The target was a transcriptional regulator from Salinicoccus, possibly a single domain of it.

Target sequence: MTTAEKRRAEILKQLKNTGDSISGTKLAEQYDVSRQIIVRDISILKADGHPIVSTSRGYVHRPAERPGKPFKRTIACQHNFEHMAEELQIILDNGAMIDNVSIDHPVYGEMTGELMIATNEDLTMFLTRMHKEKSRMLANLTDNIHLHRISADTKKILDNAVRDLIEHGYIIQD

Starting minibinder sequence: GDEEVEKLKRELMEVQKRYDPNFDKYAQAILQILMAGLMNKGRKGPAVTVNFPAEPKTPEEAEQQDQMKKFLEAVENN

All structures and binding outcomes described here were computed rather than measured.

The first round made the swap Gln28→Glu in the binder's second helix, and predicted binding was essentially unchanged. Both residues lay against the target's Phe81 and hydrogen-bonded to its backbone. Glutamate gave up a hydrogen bond to target His79 but formed one to Asn144 and touched Leu141, so losses and gains may have cancelled. The starting design remained the current lead.

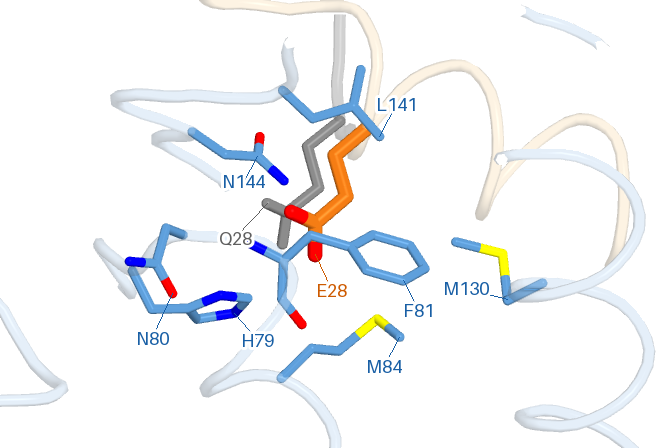
Gln28→Glu near target His79, Phe81 and Asn144, with the old side chain in gray, the new one in orange and target residues in blue. The close-ups each come from a single predicted structure, whose polar contacts are dashed; a bond that most other predictions lack is treated as absent in the text.

Ala36→Val, also in the second helix, was predicted to diminish binding and was dropped. Valine met the same target residues as alanine, Gly113, Glu114 and Leu115, while the binder's Ile33 lost touch with target Ile103 and its Met35 with Phe126. The branched side chain probably needed more room than was available, shifting the helix.

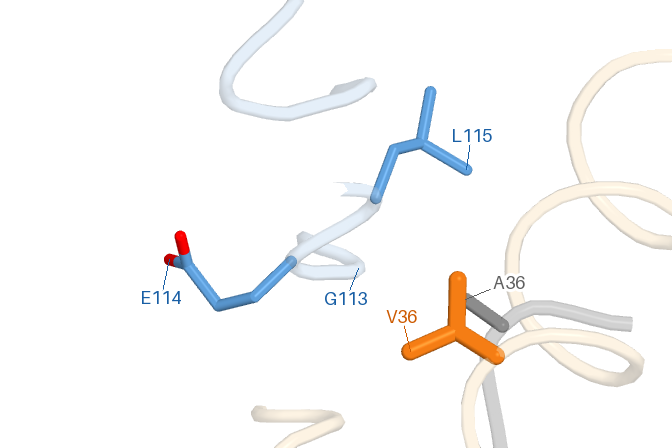
Ala36→Val beside target Gly113, Glu114 and Leu115.

Gln65→Pro, in the third helix, was expected to reduce affinity sharply and was discarded. Glutamine had hydrogen-bonded to the backbone of the target's Val107. The variant could not be placed reliably on the target, so its contacts were unknown. Proline cannot donate that bond and tends to disrupt helices, and either effect could have contributed.

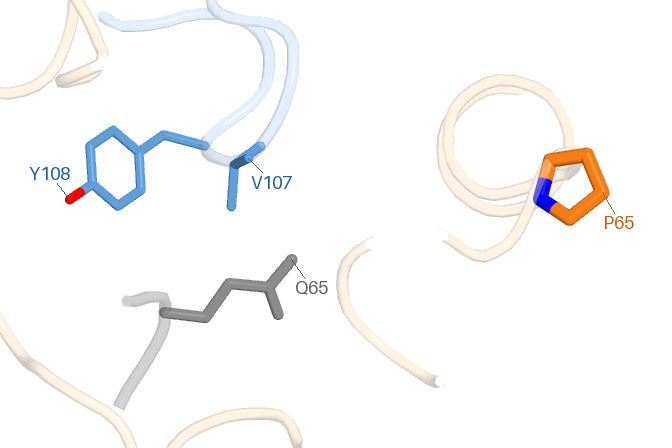
Gln65→Pro near target Val107 and Tyr108, with the variant laid onto the earlier design's pose.

Next door, Gln64→Met improved predicted binding and gave a new current lead. Both side chains rested on the target's Val107 and Tyr108. With the partners unchanged, the likely explanation was chemical: methionine's flexible, nonpolar chain suits a valine and an aromatic ring better than an amide, which pays a price for leaving water.

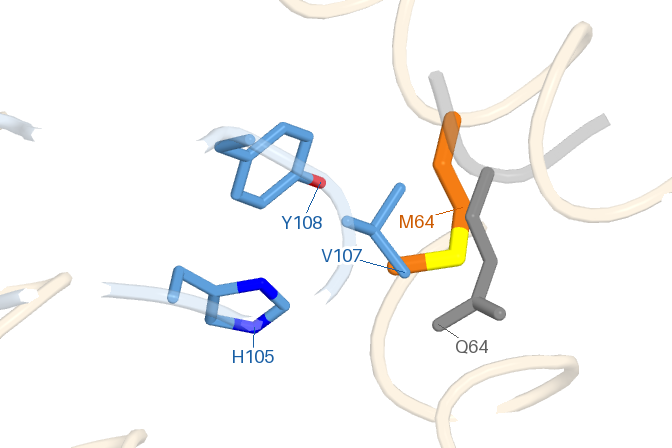
Gln64→Met beside target His105, Val107 and Tyr108.

Gln32→Met, in the second helix, was about level with the current lead by the score and was not kept. Methionine reached the same hydrophobic target residues as glutamine: Met84, Val101, Phe126 and Met130. A few contacts disappeared elsewhere, including that of binder Ile33 with target Thr112, which may have offset any benefit of a greasier side chain.

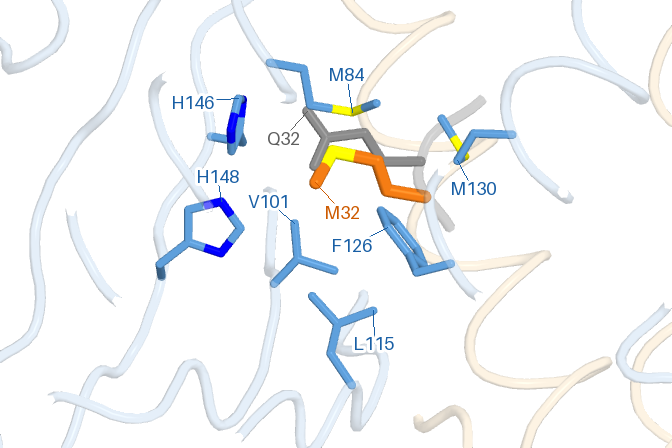
Gln32→Met among target Met84, Val101, Phe126 and Met130.

With Ala47→Asn, in the loop before the binder's strand, predicted binding stayed about the same, and alanine was retained. Either residue made a backbone-to-backbone hydrogen bond with the target's Glu114. Such a bond does not involve the side chain, which plausibly explained the tolerance.

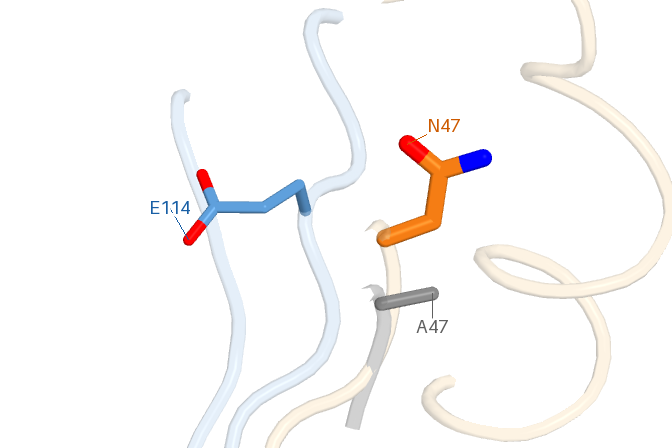
Ala47→Asn next to target Glu114.

Gln16→Thr, in the first helix, was expected to enhance affinity and joined Met64 in the current lead. Threonine kept the hydrogen bond to the target's Tyr108, though not glutamine's packing against it. The binder's Leu12 now settled on that tyrosine, and its Ile33 reached target Val101. The shorter side chain may have allowed a closer fit, outweighing losses such as the bond from binder Gln28 to target His79.

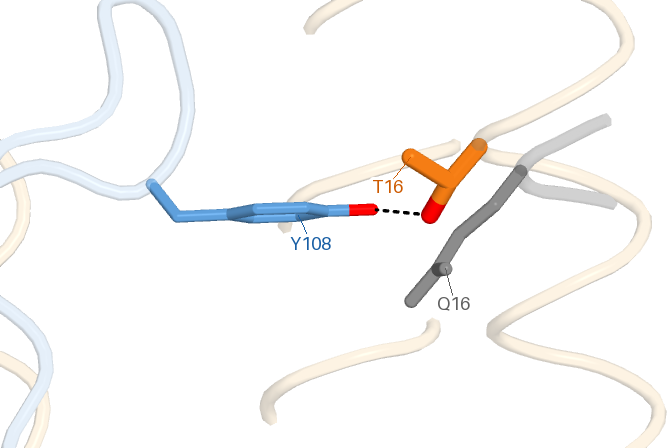
Gln16→Thr beside target Tyr108.

Gln32→Asn was inferior by the score and was set aside. Asparagine has the same amide on a chain one carbon shorter, and it touched only the target's Phe126, losing Met84, Val101 and Met130. Since methionine had been tolerated here, reach into this hydrophobic pocket seemed to matter more than the amide.

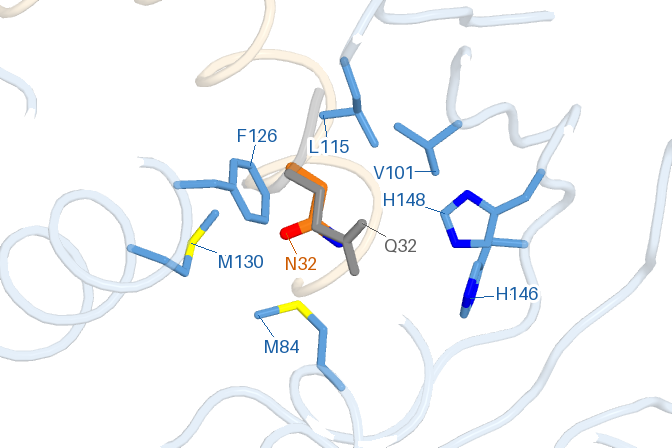
Gln32→Asn among target Met84, Val101, Phe126 and Met130.

Predicted binding was greatly reduced by Met68→Trp in the third helix, so methionine stayed. Tryptophan still lay on the target's Tyr108 and Met111, but the contacts of binder Leu12 with Tyr108 and binder Ile33 with target Val101 were gone. The large, rigid ring probably crowded a space to which methionine could adapt.

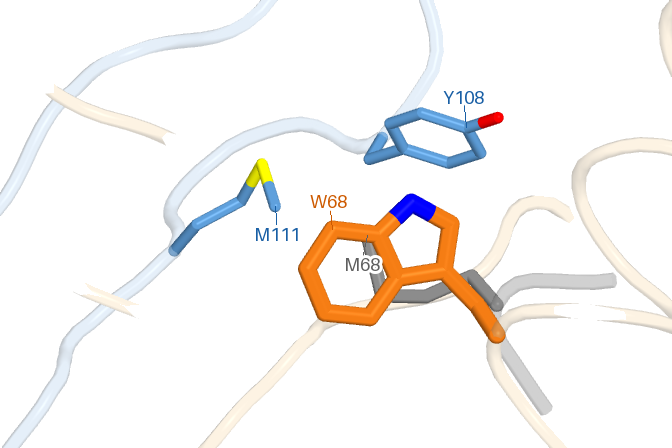
Met68→Trp against target Tyr108 and Met111.

Leu12→Ile, in the first helix, left predicted binding much as it was and was not adopted. Leucine had rested on the target's Tyr108, whereas isoleucine only grazed it. The binder's Ile30 picked up a contact with the same tyrosine, perhaps making up the difference.

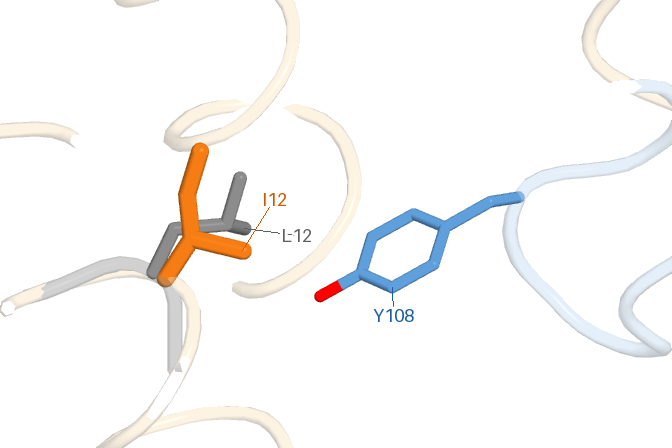
Leu12→Ile near target Tyr108.

Ile30→Ala, in the second helix, was predicted to diminish binding substantially and was rejected. Isoleucine had packed against the target's Ile103, while alanine made no lasting contact with the target. The neighbouring binder residue Ala29 also lost Ile103. Removing this hydrophobic bulk likely left a gap and loosened the helix's seating.

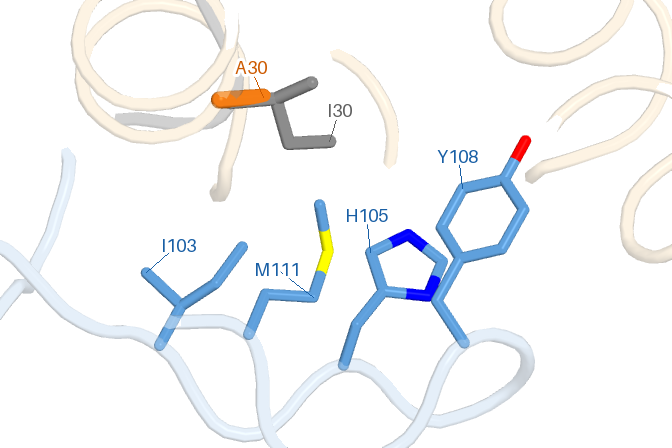
Ile30→Ala near target Ile103, His105, Tyr108 and Met111.

Met64→Glu was far inferior by the score, and the current lead kept its methionine. Glutamate still contacted the target's Val107 and Tyr108, but it brought a negative charge to a largely nonpolar surface with no compensating salt bridge. The results for methionine, glutamine and glutamate together suggested that this site favored a nonpolar side chain, accepted a neutral polar one and penalized an acidic one.

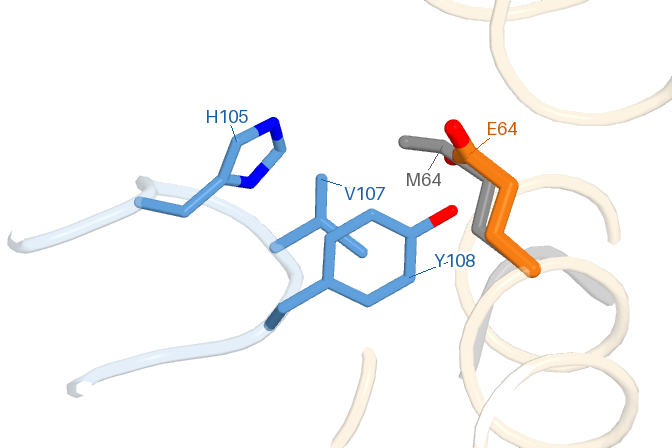
Met64→Glu beside target His105, Val107 and Tyr108.

Asn40→Leu, near the end of the second helix, was expected to reduce affinity and went no further. Asparagine had hydrogen-bonded to the backbone of the target's Glu114 and Leu115. Leucine touched both, and Met116 as well, but its side chain could not make those bonds. The added packing apparently did not repay leaving the backbone's polar groups without their partner.

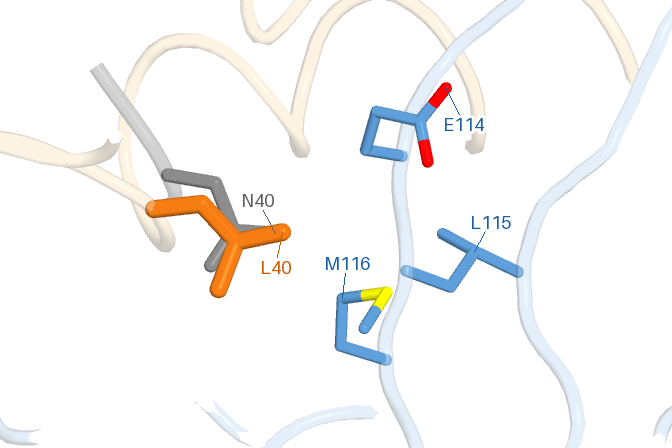
Asn40→Leu along target Glu114, Leu115 and Met116.

Val15→Ile, in the first helix, made no appreciable difference to predicted binding, and the current lead stood. Both residues merely brushed the target's Tyr108, and no other contacts changed. At the rim of the interface, an extra carbon seemed to have little to act on.

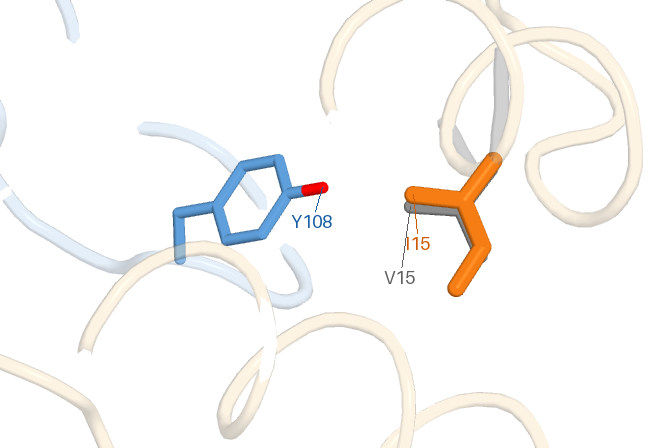
Val15→Ile near target Tyr108.

Predicted binding was also about unchanged after Asp2→Glu, at the start of the first helix, so the swap was not carried forward. Aspartate had no consistent target contact. The longer glutamate reached the target's Thr18 and formed a salt bridge with Arg129, as binder Glu6 now did too. Exposed salt bridges compete with water and often add little, and the loss of binder Gln28's bond to the target's His79 backbone may have offset them.

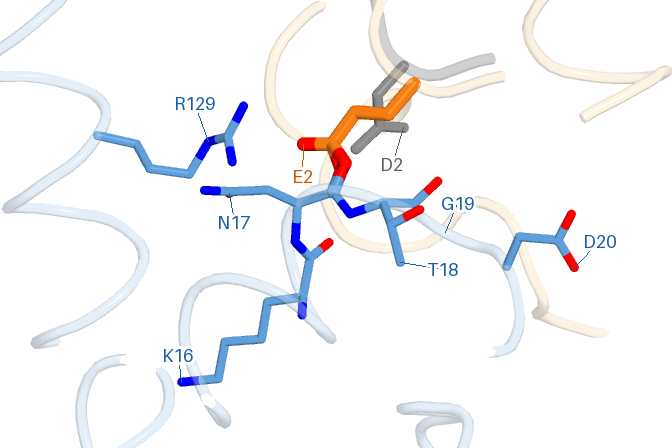
Asp2→Glu near target Thr18 and Arg129.

Met35→Ala, in the second helix, reduced predicted binding and was dropped. Methionine had stretched across the target's Phe126, Arg129, Met130 and Glu133, while alanine kept only Phe126 and Arg129. New contacts with Arg129 from the binder's Glu6 and Leu38 apparently could not replace a long side chain covering this target helix.

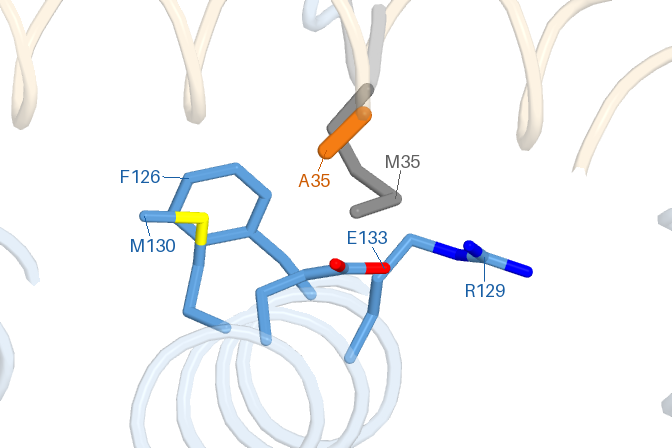
Met35→Ala against target Phe126, Arg129, Met130 and Glu133.

Glu61→Trp, in the third helix, was roughly equal to the current lead by the score and was not kept. Both side chains leaned on the target's Val107, and the larger ring found no further partner. The position was probably exposed enough to accommodate either charge or bulk.

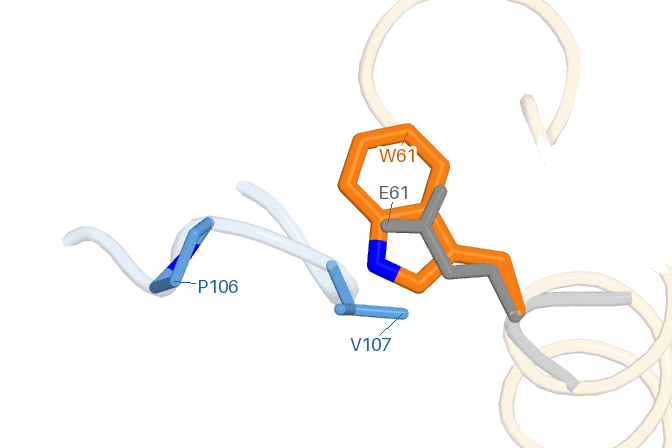
Glu61→Trp near target Pro106 and Val107, with the old binder laid onto the new pose.

The best design overall carried Gln64→Met and Gln16→Thr. Its predicted binding was greatly improved over the start, and its interface was modelled with confidence.

Final sequence: GDEEVEKLKRELMEVTKRYDPNFDKYAQAILQILMAGLMNKGRKGPAVTVNFPAEPKTPEEAEMQDQMKKFLEAVENN

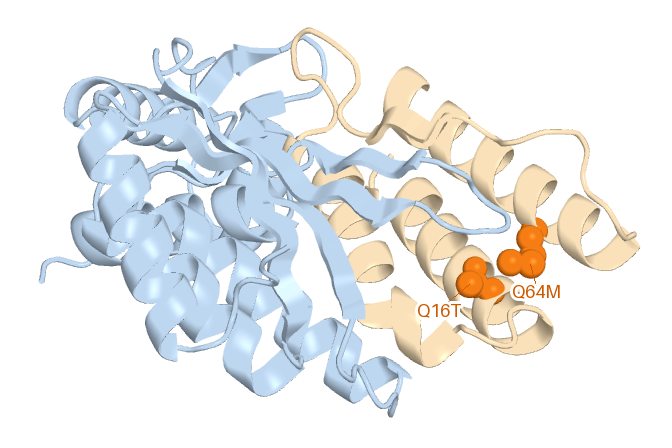
The final complex, with the target in pale blue, the binder in pale orange and the side chains that differ from the start as orange spheres.

Taken together, the predictions favored a binder whose second helix fitted closely against the target's hydrophobic face. They called for nonpolar bulk at binder position 30 against target Ile103, a long glutamine or methionine at 32 to reach Met84, Val101, Phe126 and Met130, and methionine's length at 35. Binder position 36 did better with a small alanine over target Gly113, and position 40 with an asparagine bonding to the backbone of target Glu114 and Leu115. Binder Ile33 and the backbone pairing of Thr49 and Asn51 with target Thr112 and Glu110 also formed part of the modelled interface, though they were never varied.

Both predicted gains came around the target's Val107 and Tyr108. This loop favored flexible, nonpolar methionines at binder positions 64 and 68, a short hydrogen-bonding threonine at 16, and glutamine at 65 bonding to its backbone. The predictions argued against a negative charge at 64, proline at 65, extra bulk at 36 or 68, shortening at 30, 32 or 35, and trading the hydrogen bonds at 40 for hydrophobic contact. The swaps tried at binder positions 2, 12, 15, 28, 47 and 61 were tolerated but brought no predicted benefit.